# Minibinder variants against a cupin type-2 domain-containing protein from Chloroflexota

Target sequence: MKVFHLPESVKFDQHRPHAEPLHVDKMGRVLLFGLRPGQTVAEHSAPSSPVYIVVLSGKGIFTGGDGIEHVLGPGAMLVINPDESHAIRALEDALTFVAILHGSPWS

Starting binder sequence: GIIKKIEKAIEAGDALQVMFLLLEALHFAKQNENARQAKGLKKVYREYDKNPKMSAEEVRKKLKKVFG

The predicted pose of the binder on its target:
């Protein structure tokens, strides 16, 4: 059993979003994202995996495959479908969220 | 595997995805206690961070040395 205190584990990069791996194995990945204000993430796809996201702090614009923008803050959870295009942008505050994916980058 | 996923990200011009994949590979090497791969992956990660215009062929050569 691994325990993380997520606010203490978050990291930021001055020039780009940072995705800190908390766990990576054959069955899945747990990534902790830190975005400074205005930073963006575009995911080309997770072709064999959904992406489960839980927002921890700050607010961001989350856009899925339908192009509809959702302004989400702490406690919001969303599911991005396999192969669904998506984008994430941090607003005025730093945005932190956890992302969980199925599968391994090794397979 | 991971080398092919990184090559696809470079060919797509997705430098951010390359950085995410390299960091995930580094984490996996540390988790498996493979110190040699972890050291090599950390070096490739730092080199790509400083030069994200590095070609797919150059990154592939560096990764092949790391994975043997």
């Amino acid at each position: 059993m691994k325990v993380f205190h997520l606010p203490e584990s978050v990291k930021f990069d001055q020039h780009r979003p940072h995705a800190e791996p908390l766990h990576v194995d054959k069955m899945g990945r747990v990534l902790l994202f830190g975005l400074r204000p205005g930073q963006t993430v575009a995911e080309h796809s997770a072709p064999s995996s959904p992406v489960y996201i839980v927002v921890l702090s700050g607010k961001g614009i989350f856009t899925g495959g339908d192009g509809i923008e959702h302004v989400l803050g702490p406690g919001a959870m969303l599911v991005i479908n396999p192969d669904e295009s998506h984008a994430i942008r941090a607003l005025e505050d730093a945005l932190t969220f956890v992302a969980i994916l199925h599968g391994s980058p090794w397979s | 595997g991971i080398i092919k996923k990184i090559e696809k990200a470079i060919e797509a011009g997705d430098a951010l995805q390359v950085m995410f994949l390299l960091l995930e590979a580094l984490h996996f090497a540390k988790q498996n206690e493979n110190a040699r791969q972890a050291k090599g992956l950390k070096k490739v990660y730092r080199e790509y961070d400083k030069n994200p215009k590095m070609s797919a062929e150059e990154v592939r050569k560096k990764l092949k040395k790391v994975f043997g």

All structures and binding effects described here are computed, and none has been measured.

## The first helix and its following loop

The first variant changes Ile2 to Thr in the binder. Ile2 rests against the target's Pro105 and Trp106, with a backbone hydrogen bond to the proline. This is predicted to be very harmful, and no reliable bound arrangement emerges. The smaller, more polar threonine probably covers these rings poorly.

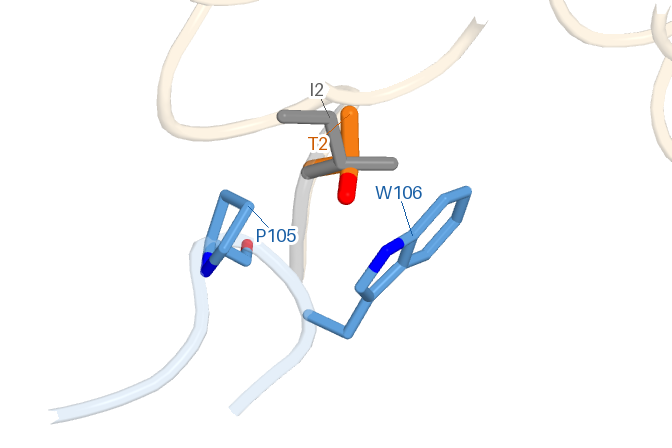
Ile2 to Thr is overlaid on the starting pose near the target's Pro105 and Trp106, with the old side chain gray, the new one orange and target residues blue. Here and below, any dashes link polar atoms that lie close in one sampled model; the description keeps to bonds found in a majority of the models.

Asp14 to Thr alters a binder loop residue that only grazes the target's His44. Predicted binding is improved, and this variant becomes the current lead. Thr14 makes no lasting contact with the target, so the contacts leave the gain unexplained.

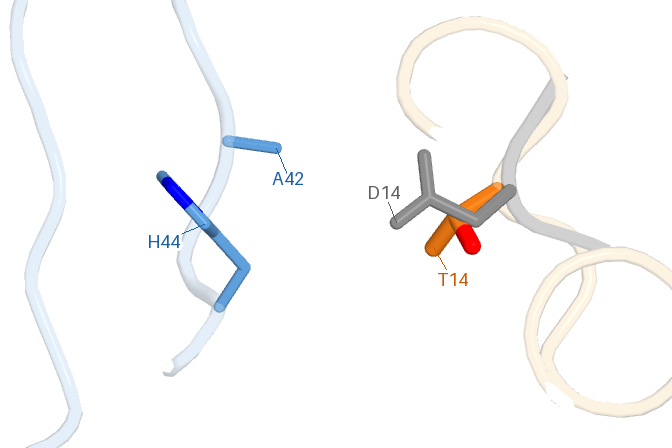
Asp14 to Thr is shown beside the target's Ala42 and His44.

## Along the target's strand and tail

Leu23 to Phe and His27 to Tyr come together in the binder's second helix. Leu23 lies on the target's Pro21, while His27 follows the strand from Pro21 to Val24 and hydrogen-bonds to its backbone. The pair is predicted to be harmful and is dropped. The model cannot place this variant reliably; the larger rings may crowd the strand, though either change could be responsible.

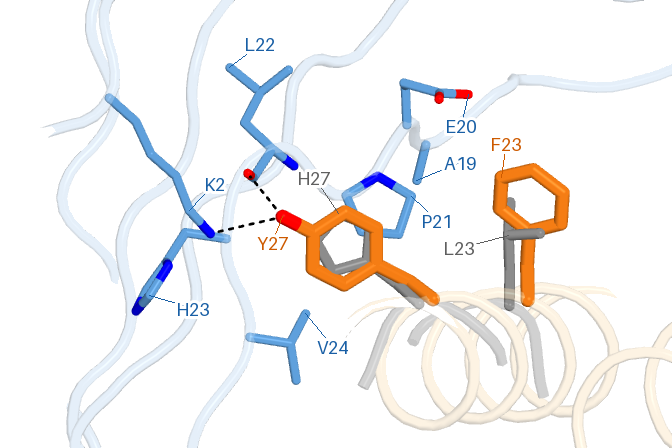
Leu23 to Phe and His27 to Tyr appear with target residues including Pro21, Leu22, His23 and Val24.

Lys5 to Glu reverses a charge on the binder's first helix. The lysine touches the target's Pro105, hydrogen-bonds to the backbone of Ser104 and Pro105, and sits near the like-charged Arg29. Predicted binding is essentially unchanged, so Lys5 stays. Glu5 keeps only the packing on Pro105, and relief of charge repulsion may offset the lost hydrogen bonds.

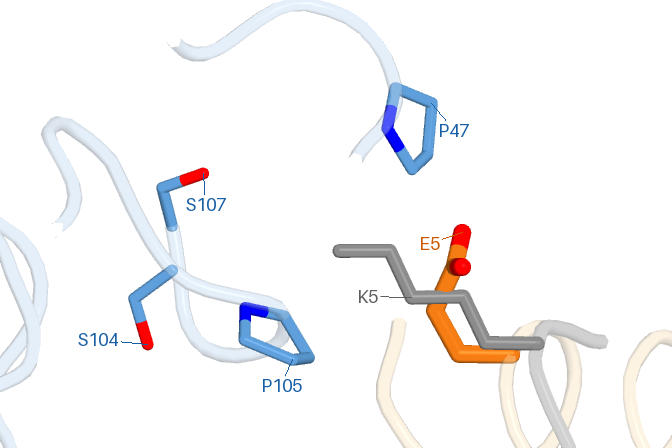
Lys5 to Glu is drawn with the target's Pro47, Ser104, Pro105 and Ser107.

The next variant combines Met19 to His with His27 to Lys. The binder's Met19 has no persistent target contact, whereas His27 packs and hydrogen-bonds along the Pro21 to Val24 strand. Together they are predicted to be helpful, and both enter the current lead. His19 now lies against the target's Arg16, and Lys27 covers Pro21, Leu22 and Val24 without the histidine's hydrogen bonds. The added contact or the lysine's flexible hydrocarbon stem could account for the gain, but their contributions cannot be separated.

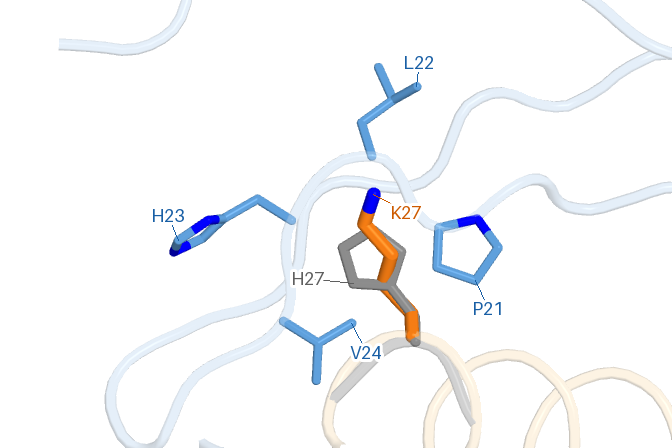
His27 to Lys is shown along the target's Pro21, Leu22, His23 and Val24.

Phe28 to Tyr adds a hydroxyl to a binder ring that contacts the target's Val24, Asp25 and Trp106. The change is predicted to be harmless, but is not adopted. Tyr28 keeps the same partners, suggesting that this pose has room for the hydroxyl and little use for it.

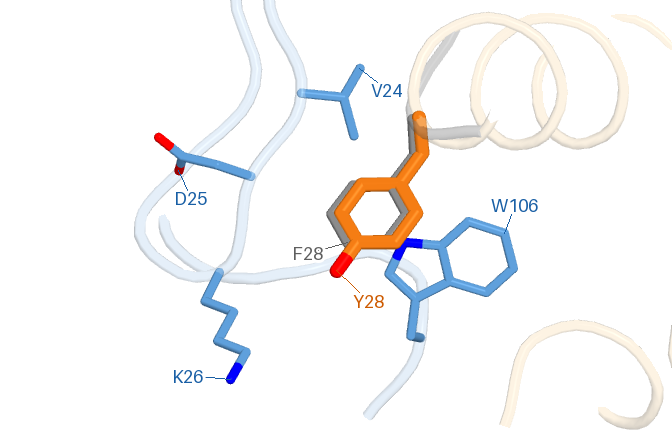
Phe28 to Tyr appears among the target's Val24, Asp25, Lys26 and Trp106.

Lys5 to His is then paired with Leu16 to Ile. In the current lead, Lys5 touches the target's Pro105 and bonds to the backbone of Pro105 and Ser107, while Leu16 meets the target's Arg16, Pro17 and Val41. Predicted binding is reduced, and neither change is kept. His5 loses the hydrogen bonds, and Ile16 reaches only Arg16. Since Glu5 gave up similar bonds at no net cost, poorer packing by isoleucine is a plausible cause, although it is not tested alone.

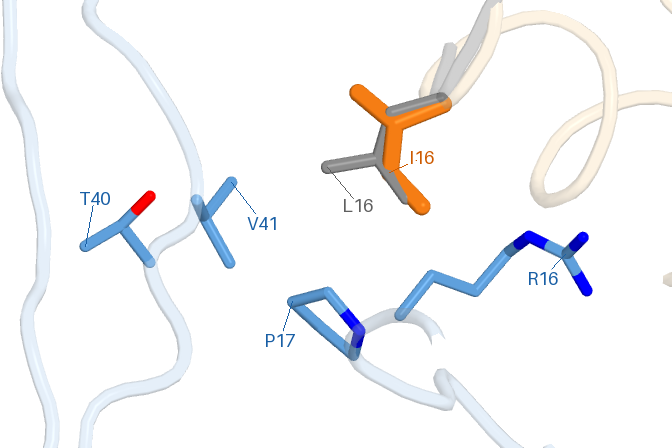
Leu16 to Ile is drawn with the target's Arg16, Pro17, Thr40 and Val41.

Gln31 to Leu replaces a binder amide that hydrogen-bonds to the target's Lys2 and the backbone of Val24. This is predicted to be strongly harmful, leaving no dependable model of the complex. Leucine's side chain can form neither bond, which probably removes an anchor at this end of the helix.

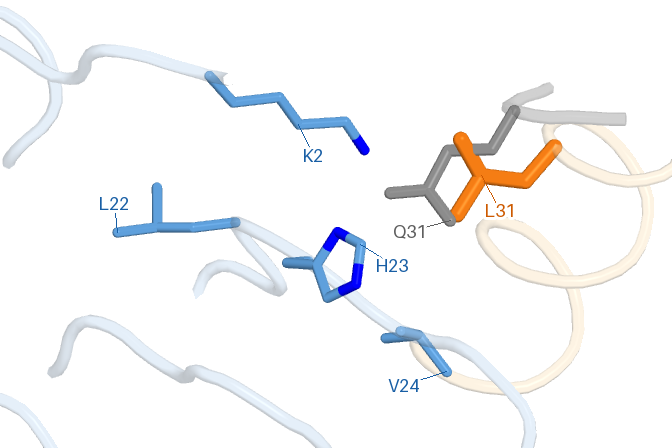
Gln31 to Leu is shown near the target's Lys2, Leu22, His23 and Val24.

The binder's Ala25 sits against the target's Trp106. With Ala25 to Ser, predicted binding is about unchanged, and the alanine is retained. Ser25 keeps the packing and adds a hydrogen bond to Trp106, which may only repay the cost of taking the hydroxyl out of water.

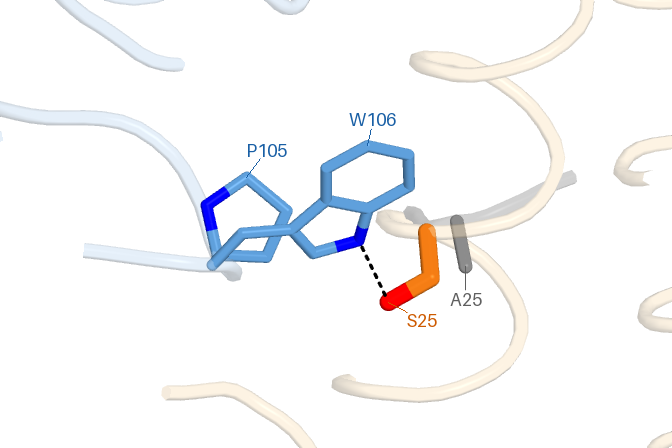
Ala25 to Ser appears beside the target's Pro105 and Trp106.

## The binder's loop and the flanks of the interface

Gly13 to Val adds a branched side chain to the binder loop, where glycine makes no consistent target contact. Predicted binding is greatly improved, and this becomes the current lead. The backbones of Val13 and Glu11 now hydrogen-bond to the target's Arg16. Across the interface, the binder's Leu21 and Glu24 gain contact with the target's Pro105, while Ile2 leaves Pro105 and Trp106. Valine may favor a loop shape that presents its backbone to the arginine and reseats the binder.

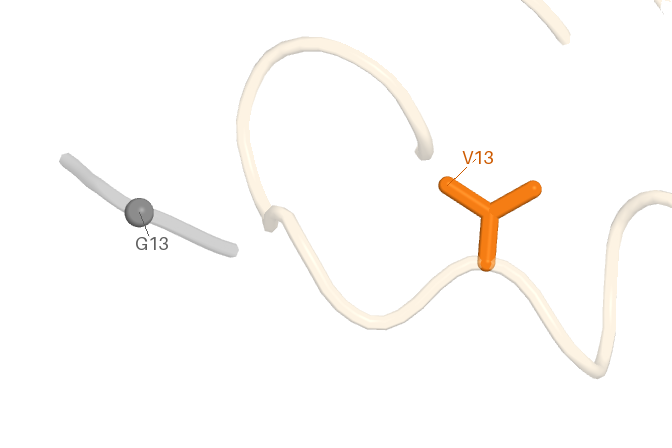
Gly13 to Val is shown with the earlier binder overlaid on the variant's pose, and no target residue is near enough to draw.

Lys64 to His alters the binder's fourth helix, where the lysine lies against the target's Trp106. The change is predicted to be very harmful, and the variant finds no convincing pose. A long, flexible lysine can drape over an indole ring in a way that the shorter histidine probably cannot.

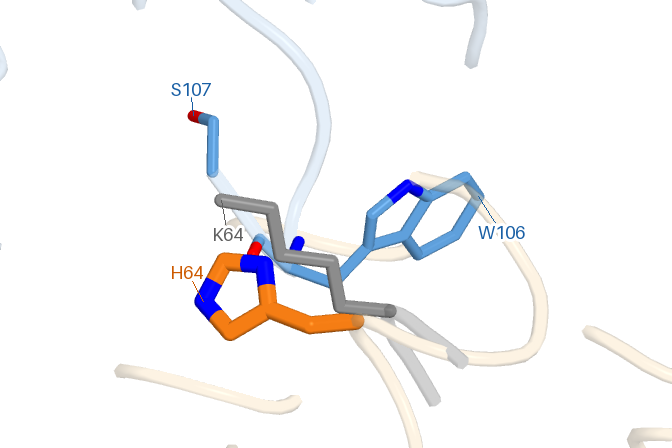
Lys64 to His is overlaid on the earlier pose beside the target's Trp106 and Ser107.

## The second helix against the target's sheet

Phe28 to Tyr returns in the Val13 background, where the binder's ring touches the target's Val24, Asp25, Lys26 and Trp106. This time predicted binding is sharply reduced. Tyr28 holds only Val24 and Asp25, and the distant bonds from the binder's Glu11 and Val13 to the target's Arg16 disappear. The reseated binder seems less able to accommodate the hydroxyl, so tolerance in one background need not carry over to another.

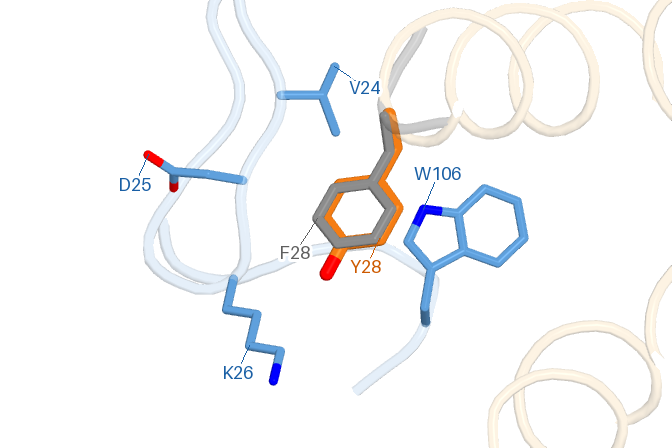
Phe28 to Tyr is drawn with the target's Val24, Asp25, Lys26 and Trp106.

Phe20 to Thr shrinks a binder residue that spans the target's Pro17, Ala19 and Phe33. It is predicted to be highly harmful. Thr20 reaches only Ala19, and the Glu11 and Val13 bonds to the target's Arg16 are again lost. This nonpolar patch probably needs a large side chain to cover it.

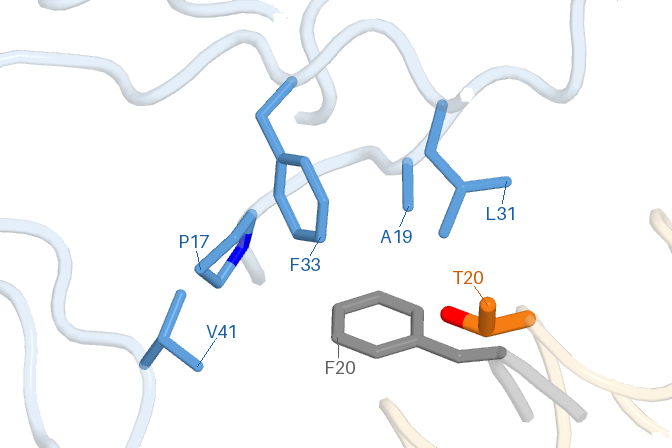
Phe20 to Thr appears with the target's Pro17, Ala19, Leu31, Phe33 and Val41.

## The fourth helix and the region around Trp106

Lys61 to Glu reverses a binder charge at a position with no regular target contact. The change is predicted to be harmless, and the current lead stands. Glu61 also stays clear of the target, which likely explains why its charge matters little.

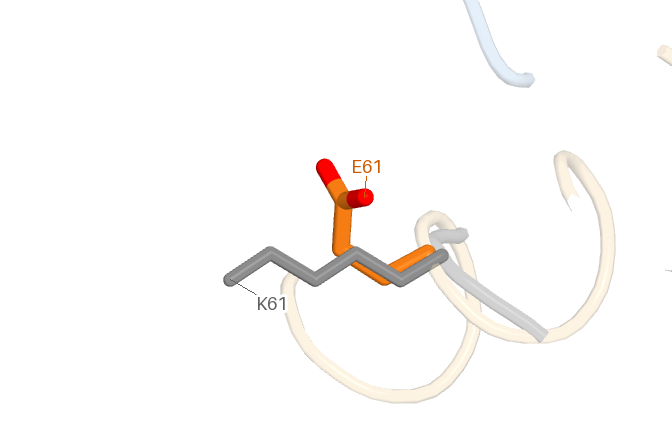
Lys61 to Glu is shown with no target residue close enough to draw.

Ala25 to Ser is also revisited, now that the binder's alanine only brushes the target's Trp106. Predicted binding is greatly reduced. Ser25 again hydrogen-bonds to Trp106, but the binder's Phe20 loses the target's Pro17, and Glu24 loses Pro21. In this pose, making that bond may draw the helix away from more useful packing.

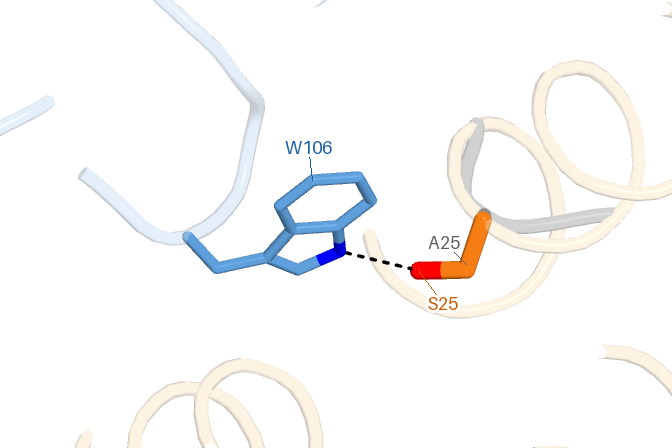
Ala25 to Ser is drawn next to the target's Trp106.

## The binder's core and charged or polar contacts

Glu24 to Asp shortens a binder side chain that forms a salt bridge with the target's Arg29 and lies against Pro21, Leu31 and Pro105. This is predicted to be very harmful. Asp24 preserves the salt bridge and the Pro105 contact but loses Pro21 and Leu31, and the binder's Phe20, Leu23 and Lys27 each lose a partner. Glutamate's extra methylene appears to let the charges pair while the helix stays well packed.

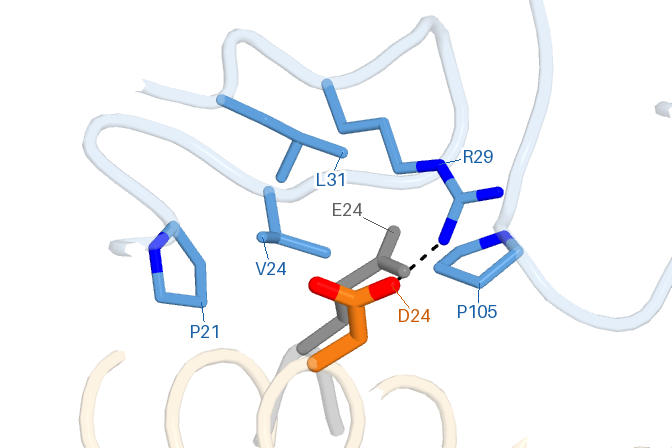
Glu24 to Asp is shown with the target's Pro21, Val24, Arg29, Leu31 and Pro105.

Leu26 to Ile and Tyr45 to Val change the binder's second and third helices, at positions without sustained target contact. Predicted binding is severely reduced, and no trustworthy pose results. Interface contacts do not explain this. Both new residues branch close to the backbone and favor helices less, so either might disturb the binder's own fold.

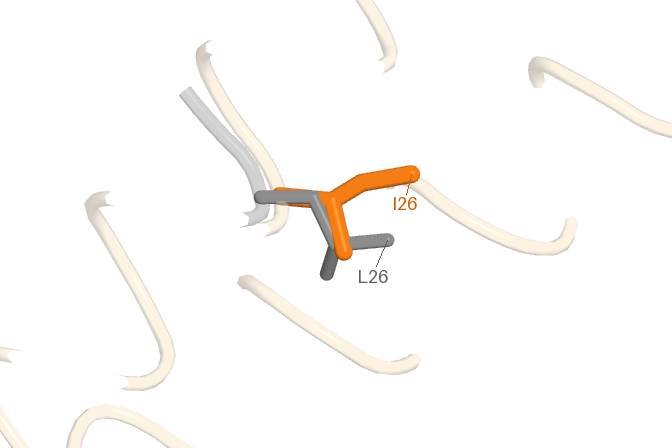
Leu26 to Ile is shown with no target residue in drawing range.

Gln31 to Asp puts a short, acidic side chain where the binder hydrogen-bonds to the target's Lys2 and Val24 backbone. The change is predicted to be strongly harmful. Asp31 makes only glancing contact with Lys2 despite their opposite charges, and the Glu11 and Val13 bonds to the target's Arg16 vanish. Taken with the leucine variant, this suggests a need for glutamine's reach and its ability to both donate and accept hydrogen bonds.

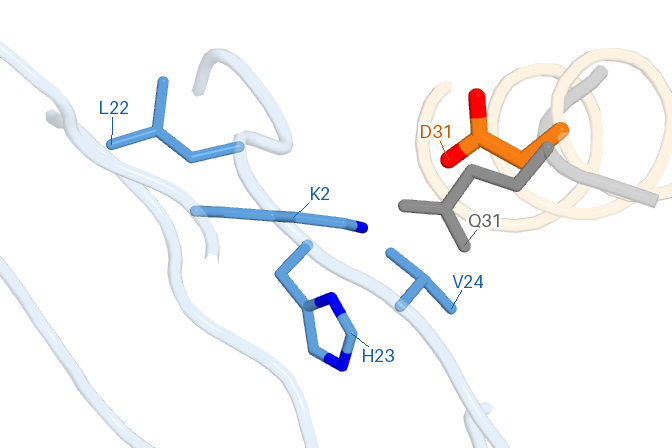
Gln31 to Asp appears near the target's Lys2, Leu22, His23 and Val24.

Arg60 to Asp replaces a binder residue that lies across the target's Pro47, Pro105 and Trp106 and hydrogen-bonds to the Pro105 backbone. Predicted binding is much reduced. Asp60 keeps only Trp106, probably because it is too short to span the prolines and has no side-chain donor for the backbone.

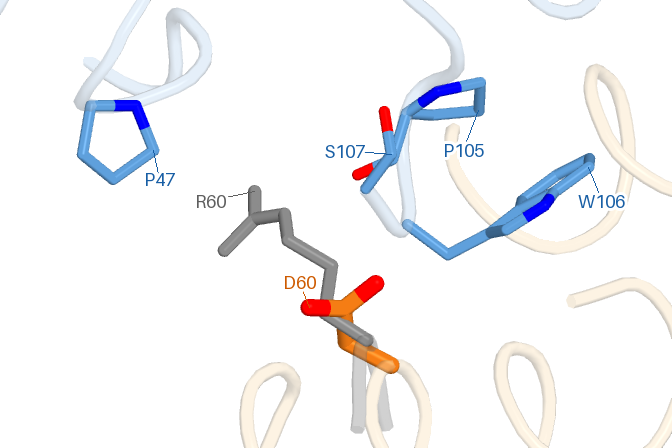
Arg60 to Asp is drawn with the target's Pro47, Pro105, Trp106 and Ser107.

## What this target wants from a binder

The best design carries Gly13 to Val, Asp14 to Thr, Met19 to His and His27 to Lys. Its modelled interface is confident, and its predicted binding is greatly improved over the start.

Final binder sequence: GIIKKIEKAIEAVTALQVHFLLLEALKFAKQNENARQAKGLKKVYREYDKNPKMSAEEVRKKLKKVFG

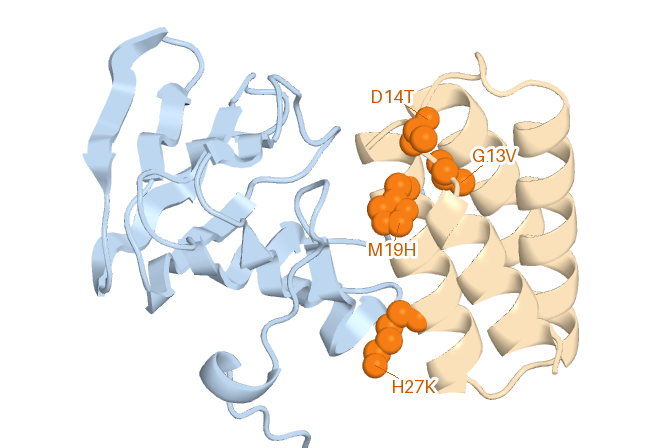
The whole final complex shows the target in pale blue, the binder in pale orange and the side chains that differ from the start as orange spheres.

The predictions favor a second helix that lies closely along the target's sheet. Binder position 20 wants a large hydrophobic side chain over the target's Pro17, Ala19 and Phe33, and position 28 prefers phenylalanine between the target's Val24 and Trp106. Glu24 supplies an acid long enough to pack while pairing with the target's Arg29, and Gln31 supplies an amide for the target's Lys2 and Val24 backbone. Leu16, Leu23 and Lys27 add packing, though none is tested alone.

On one flank, the predictions favor the binder's Val13 and Thr14, with the Glu11 and Val13 backbones and His19 engaging the target's Arg16. On the other, they favor long side chains at binder positions 60 and 64, which join Leu63 and Phe67 around the target's Trp106.

They argue against shortening these anchors, even when charge is preserved, and against adding hydroxyls at positions 25 or 28 once Val13 is present. Enlarging positions 23 and 27 together is also disfavored, as is pairing Ile26 with Val45 away from the interface. Here, a new hydrogen bond or a retained salt bridge appears to be worth little if the surrounding packing suffers.